Interviewer: What is the target?

Designer: A universal stress protein from Chloroflexota, possibly just one domain of it.

Interviewer: We begin with a 67-residue minibinder.

Target sequence: MSVEYKKIMVTLDGSTLAAQALPHALALAELHQAELILFRVVQEAHFVEEFVTEGKIQVDQRQEQWLNEATTALDELAAELRLHQLKVTPVVEVGLPAEAIVDYARQHEVSLIVMSTHGRTGLARWVYGSVADKVLRGAPCPVLLVRAVI

Starting binder: SEEREERLAAREEELEEFLEKVKDKFSEDELEKFGALAQLFLNNENGNEAEDDFIFEAIMKFLKKIQ

Folding the sequences together gives this model.
């Protein structure tokens, strides 16, 4: 009996820490000739604005800026990865990371989630551990956790 | 710049200290929201001083509101 991964999601956030998951996801996608989904979650700007004073126009512009930066970076990465003769699908979602990851994986029948779990210090270690824990509780498929090196 | 990096490191330490004081008091939803804000702070790769201040202020007010 063999396991076949047809859709592999790698979760990214623009950091070098999260990027350490990518070589693992790429290797498995090549081996299985899987679709590689590059998944990045962007925060809702109005959630952040709830705690500071900014006008609605500035909040909307900030949201557009964050979304455009993420989309551009992910599209560039996707173009590079397609040289590996793989179907690469960049996806940018707005919202909370763990919820967005699980919901997308369920909705699109993702067969494997690949993500980083470890940061260098207390705050980053806690942040990435918290997201990983929530994904593991809700994931509809196997999760490969990559322990990022410091 | 070096000044930006020093400021961000000091703010990261402040956030870590605050988290240690209140993390056991957060609900699961509050921990998720804090994690998202903290991730934004940690990964603001193209930020300038105004963006850094915006994110940090939002986090600090969030933490104080829950407390």
């Amino acid at each position: 009996m063999s396991v076949e991964y047809k859709k592999i999601m790698v979760t990214l956030d623009g950091s070098t820490l999260a990027a350490q998951a990518l070589p693992h996801a790429l290797a498995l996608a090549e081996l299985h000739q899987a679709e590689l989904i590059l998944f990045r979650v962007v925060q809702e700007a109005h959630f952040v604005e709830e705690f500071v004073t900014e006008g609605k126009i500035q909040v909307d512009q900030r949201q557009e800026q964050w979304l455009n930066e993420a989309t551009t970076a992910l599209d560039e990465l996707a173009a590079e990865l397609r040289l590996h003769q793989l179907k690469v699908t960049p996806v940018v979602e707005v919202g909370l990371p763990a919820e967005a990851i699980v919901d997308y994986a369920r909705q699109h029948e993702v067969s494997l989630i690949v993500m980083s779990t470890h940061g260098r210090t207390g705050l980053a270690r806690w942040v990435y551990g918290s997201v990983a824990d929530k994904v593991l509780r809700g994931a509809p498929c196997p999760v490969l956790l990559v322990r990022a090196v410091i | 710049s070096e000044e930006r990096e020093e400021r961000l490191a000091a703010r990261e330490e402040e956030l870590e200290e605050f988290l240690e004081k209140v993390k056991d008091k957060f609900s699961e939803d509050e921990l998720e929201k804090f994690g998202a804000l903290a991730q934004l702070f940690l990964n603001n790769e193209n930020g300038n001083e105004a963006e850094d201040d915006f994110i940090f202020e939002a986090i600090m007010k969030f933490l104080k509101k829950i407390q």

Where does it sit?

Designer: Its first helix lies against the target's G122, L123 and W126. The second runs from there past V127 and Y128 to Q43 and F47, and the third meets V48, F51, R62 and W66. All structures and binding effects here come from computation, with no measurement behind them. Each mutant is compared with the template, the best design so far.

Interviewer: What happens with E16->K, E51->Q and A58->L?

Designer: The modelled interaction gets weaker. No reliable pose emerges, so only the old contacts are known: binder E16 against target G122, A58 against target V48, and E51 bonded to target R62 and W66. Glutamine cannot keep the salt bridge to R62, but any of these changes could be responsible.

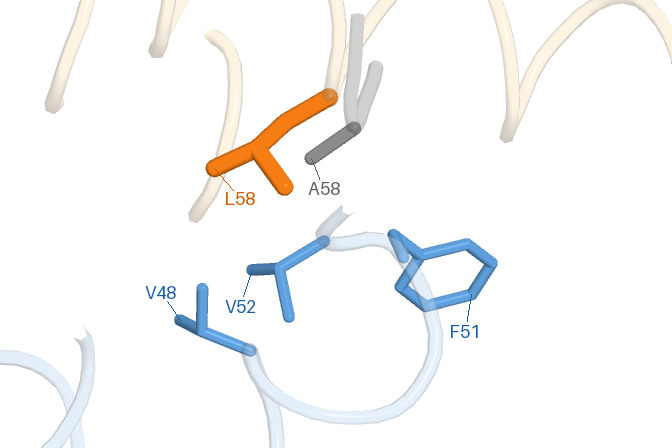
A58->L near target V48, F51 and V52, with the old side chain gray, the new orange and the target blue. The close-ups each come from a single predicted structure, whose polar contacts are dashed; the description keeps to bonds found in a majority of the models.

Interviewer: And E16->F with E20->Q, in the first helix?

Designer: This mutant comes out ahead in the prediction and becomes the template. F16 keeps the contact with target G122 and adds L123, a greasy neighbor suited to an aromatic ring. Position 20 has no steady contact either way, so F16 is the likelier cause, though it isn't tested alone.

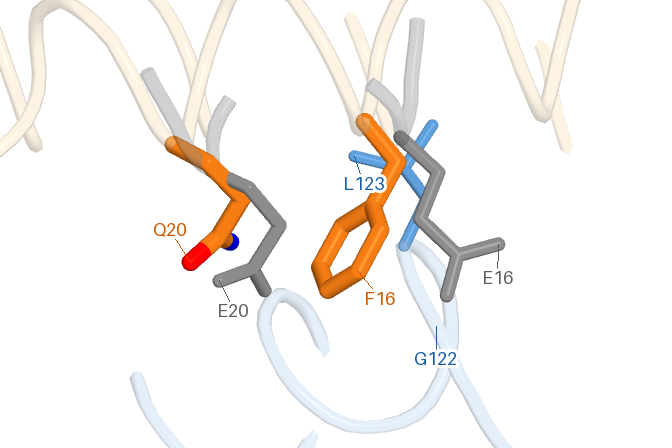
E16->F and E20->Q, with target G122 and L123.

Interviewer: How about L15->Q, F34->R and F62->Y?

Designer: They are computed to be strongly unfavorable, leaving no dependable pose. In the template, L15 rests on target L123, F34 on L123 and W126, and F62 on target F51. Polar groups probably suit these nonpolar surfaces poorly.

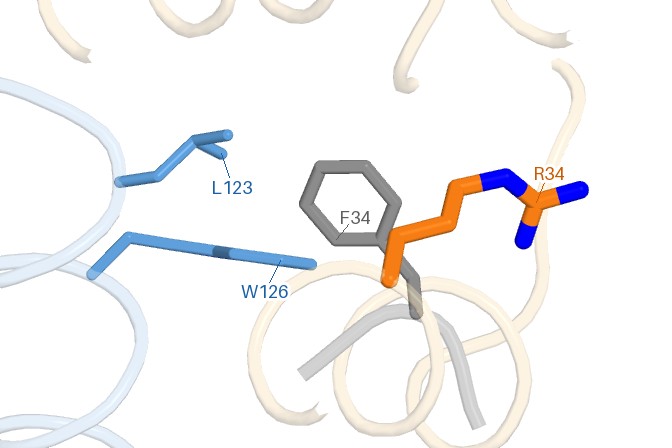
F34->R beside target L123 and W126.

Interviewer: What do L15->F and L19->M do?

Designer: The mutant falls behind in the prediction. Position 15 still meets target L123, and position 19 target W126, while binder E45 gains a hydrogen bond to the backbone of target T16. These contacts don't explain the setback.

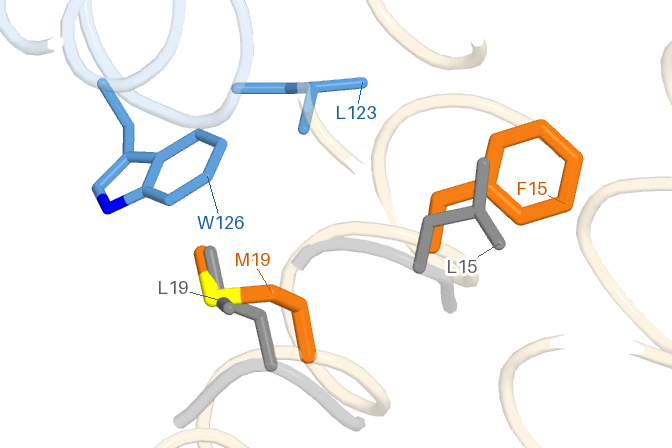
L15->F and L19->M, with target L123 and W126.

Interviewer: Take F16->T, F54->V and E57->P.

Designer: The modelled interaction weakens. Binder T16 trades packing against target L123 for a hydrogen bond to its backbone. Binder F54 spanned the target's V48, V52, E54 and R62, whereas valine reaches only R62. Proline loses a faint contact with target F51 and may also strain the third helix.

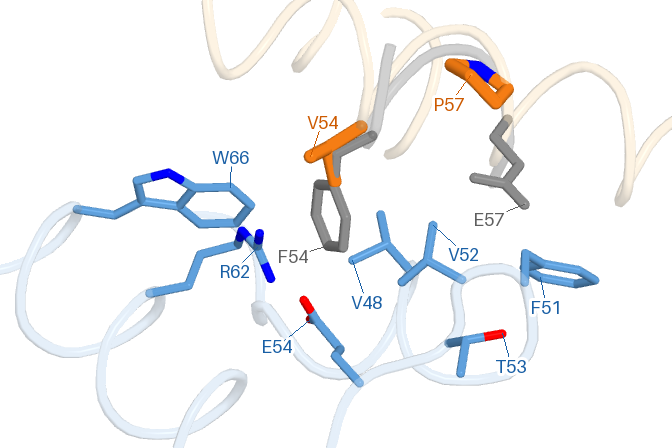
F54->V and E57->P amid target residues including V48, V52, E54 and R62.

Interviewer: What about F62->M alone?

Designer: The prediction is essentially unchanged, and the template stays. Methionine lies against target F51 as phenylalanine did, suggesting that a ring isn't required there.

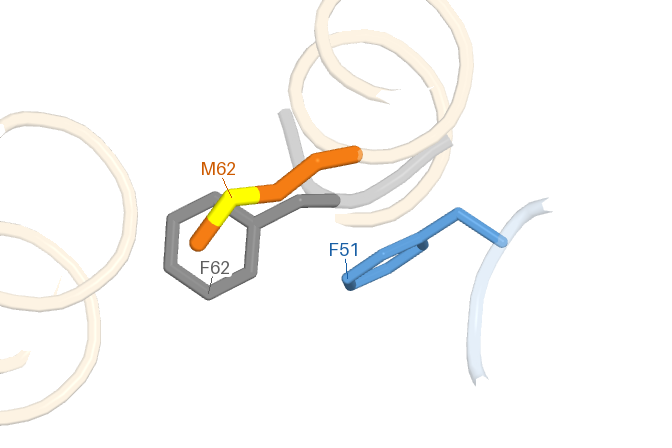
F62->M beside target F51.

Interviewer: And E12->D, F16->N and E51->N?

Designer: That mutant comes out far behind in the prediction. The shorter D12 only grazes target G122 and L123, and N16 keeps G122 but loses L123. Binder position 51 moves its hydrogen bond from target W66 to R62. Thinner coverage of L123 may matter, although binder F41 now reaches it.

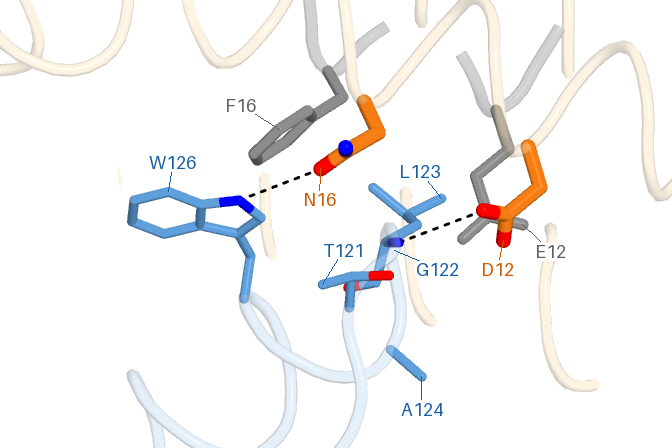
E12->D and F16->N near target G122, L123 and W126.

Interviewer: How do G35->I, Q39->L and E51->M fare?

Designer: The modelled interaction gets stronger, and all three enter the template. I35 reaches target S130, where glycine merely brushed W126 and V127. L39 gives up a hydrogen bond to target D13 but nestles against P97, V127 and Y128. M51 loses the hydrogen bond to target W66, touching it and R62 lightly. Added nonpolar packing plausibly outweighs the lost bonds, though no single change can take the credit.

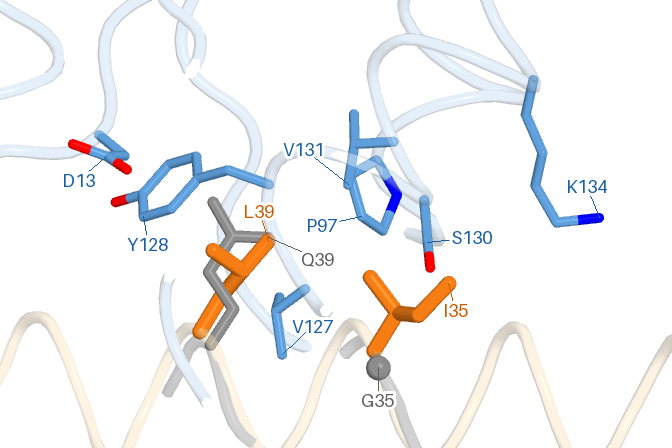
G35->I and Q39->L among target residues including D13, P97, V127, Y128 and S130.

Interviewer: What does L15->W do?

Designer: It is computed to be highly unfavorable. Tryptophan still meets target L123, but binder F34 loses that residue and A38 loses target V127, while I35 and L42 gain contacts. The bulky ring may disturb the surrounding fit, consistent with the earlier mutant carrying F15.

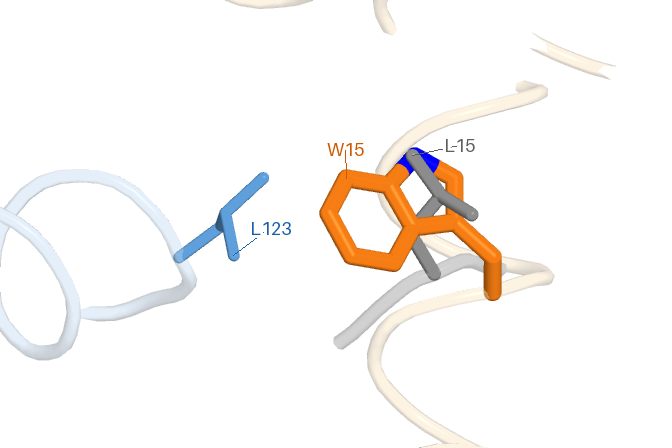
L15->W beside target L123.

Interviewer: And E12->W with L40->S?

Designer: The modelled interaction gets much weaker. Despite its size, W12 hardly reaches target L123, which glutamate lay against. S40 keeps target Q43 but loses W66, presumably because serine is too short.

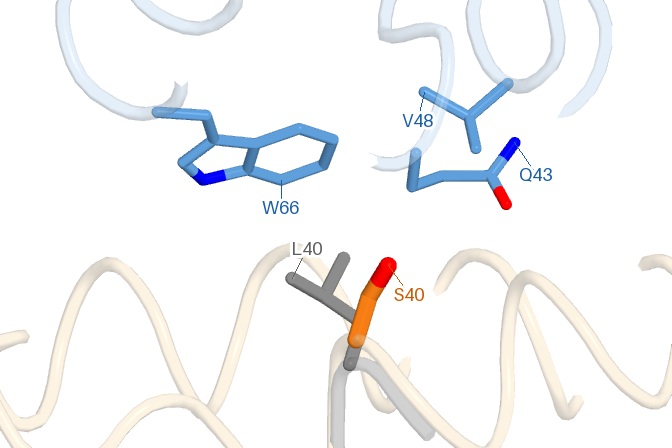
L40->S near target Q43, V48 and W66.

Interviewer: What about A36->N, in the second helix?

Designer: It is computed to be favorable and joins the template. Alanine only skimmed the target's Q43, L96 and P97. Asparagine settles against Q43 and F47 and hydrogen-bonds to the backbone of target E44, so its amide seems well placed. Binder K33 also gains a salt bridge with target E50, while I35 loses target S130 and binder N43 its bond to target D13.

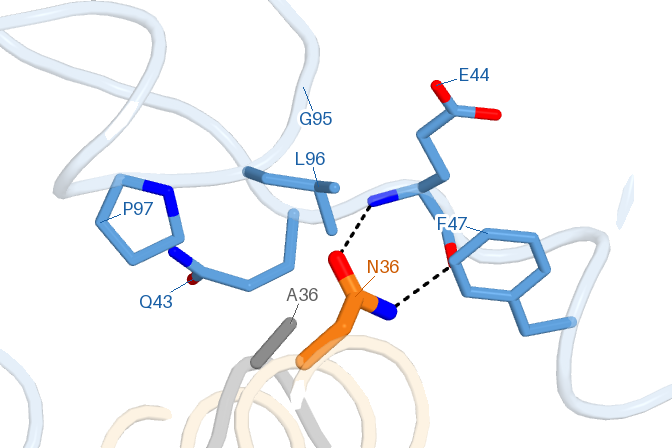
A36->N with nearby target residues including Q43, E44 and F47.

Interviewer: How do N43->P and N44->Y turn out?

Designer: They come out behind in the prediction. Proline cannot keep binder N43's hydrogen bond to target Y128 and may distort the helix end. In the following loop, Y44 finds no steady partner, where asparagine brushed target R62 and W66.

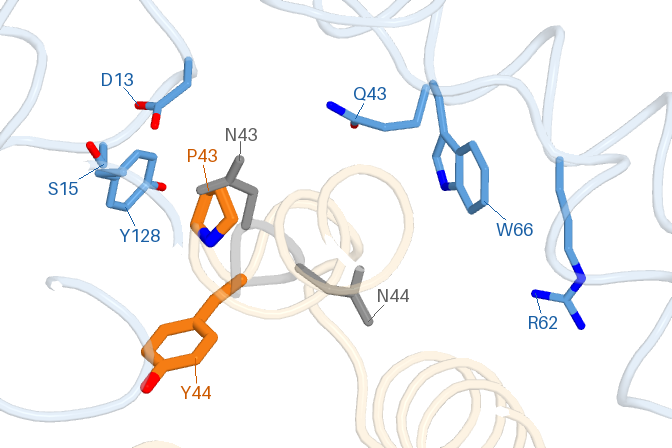
N43->P and N44->Y near target residues including R62, W66 and Y128.

Interviewer: Consider E12->D, F26->N and L40->A.

Designer: Together they are computed to be very unfavorable. D12 keeps target L123 and hydrogen-bonds to its backbone, but A40, like serine before it, loses target W66. N26 drops a faint contact with target W126, which binder F16 and L31 also lose, though I35 gains it. Poorer packing on both tryptophans is a plausible cause.

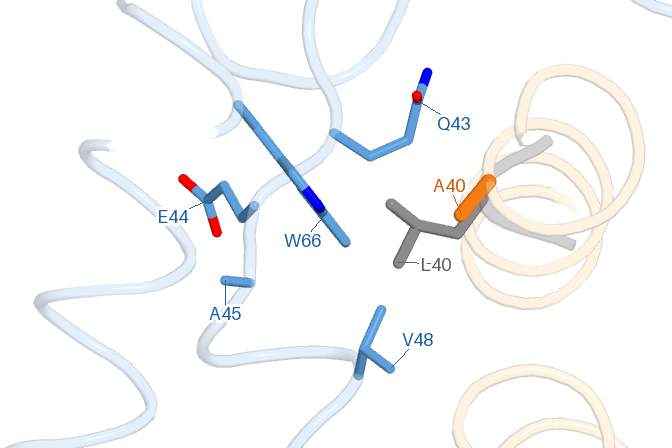
L40->A with target residues including Q43 and W66.

Interviewer: And E12->F, F16->Y and L19->P?

Designer: The prediction puts this mutant far behind. Neither F12 nor Y16 holds a steady contact, whereas their predecessors covered the target's G122, L123 and W126 between them. P19 still meets W126, but binder L15 leaves L123 and L8 moves onto it. Proline may disrupt the first helix, so this says little about tyrosine itself.

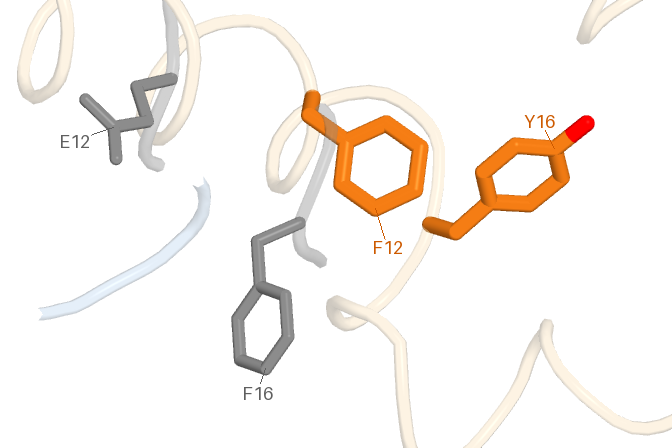
E12->F and F16->Y, with the old binder overlaid on the new pose and no target residue near enough to draw.

Interviewer: What about N46->D with F62->M?

Designer: The modelled interaction stays about level, so neither is kept. Binder D46 turns a glancing loop contact with target R62 into a salt bridge, and M62 again meets target F51. A new charge pair need not bring a net gain.

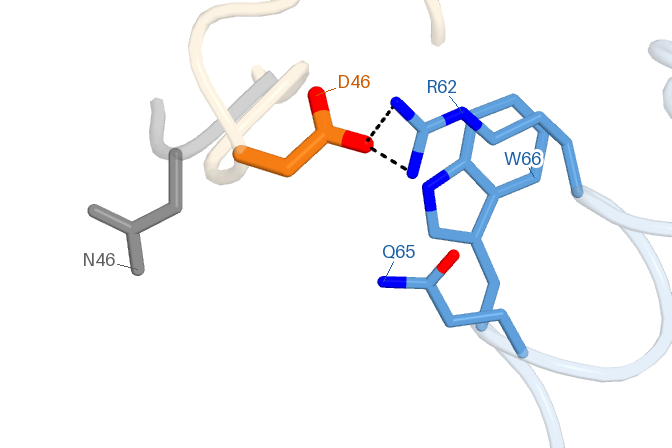
N46->D near target R62, Q65 and W66.

Interviewer: And F16->L with F34->D?

Designer: The modelled interaction weakens sharply, with no trustworthy pose. Both phenylalanines covered target L123 and W126. As with arginine earlier, a charge at binder position 34 is suspect, but neither mutant isolates it.

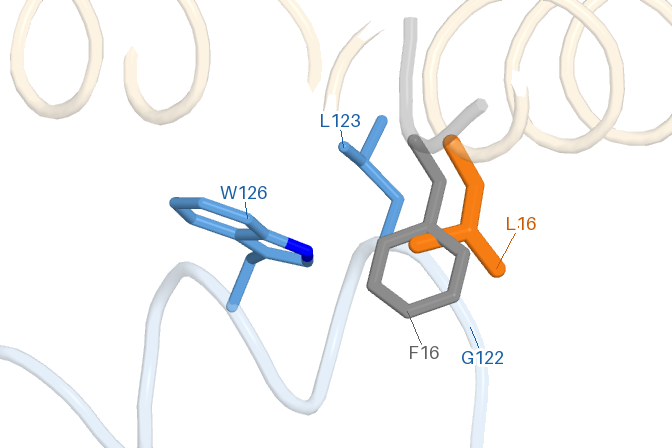
F16->L beside target G122, L123 and W126.

Interviewer: What do F16->R and A58->V give?

Designer: A mutant that lands far behind in the prediction. R16 keeps only target G122, losing L123 and W126. Binder V58 retains target F51 but loses V48, as does binder L37. Both nonpolar patches appear to suffer.

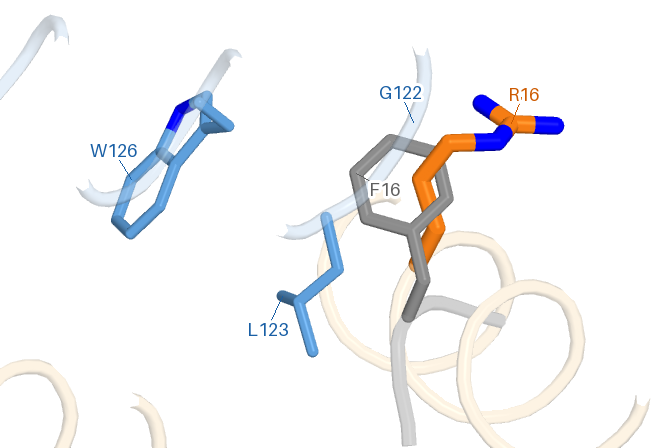
F16->R beside target G122, L123 and W126.

Interviewer: Which design is best overall?

Designer: The template carrying E16->F, E20->Q, G35->I, A36->N, Q39->L and E51->M. It comes out far ahead of the start in the prediction, with a confidently modelled interface.

Final binder: SEEREERLAAREEELFEFLQKVKDKFSEDELEKFINLALLFLNNENGNEAMDDFIFEAIMKFLKKIQ

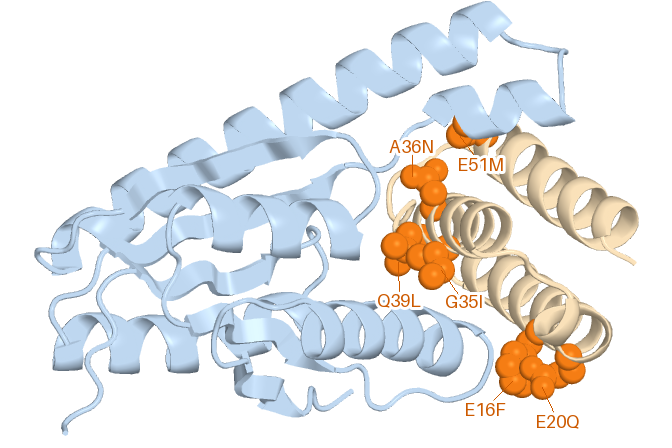
The final complex, target pale blue and binder pale orange, with side chains that differ from the start as orange spheres.

Interviewer: So what does this target want from a binder?

Designer: The predictions favor well-fitted nonpolar coverage of the target's L123 and W126, supplied by binder L15, F16, L19, L31 and F34, with E12 alongside. In the middle, they favor leucine at 39 against target P97, V127 and Y128, and leucine at 40 reaching target W66. Binder N36 supplies a hydrogen bond to the target's E44 backbone, and binder N43 one to target Y128. In the third helix, binder M51 meets target R62 and W66, F54 meets target V52, and a small A58 fits target V48 and F51. Binder position 62 accepts phenylalanine or methionine.

The clearest thing to avoid is tryptophan at binder position 15. Charges at 16 or 34, short side chains at 40 and prolines in the helices also accompany weaker predicted binding, though always alongside other changes.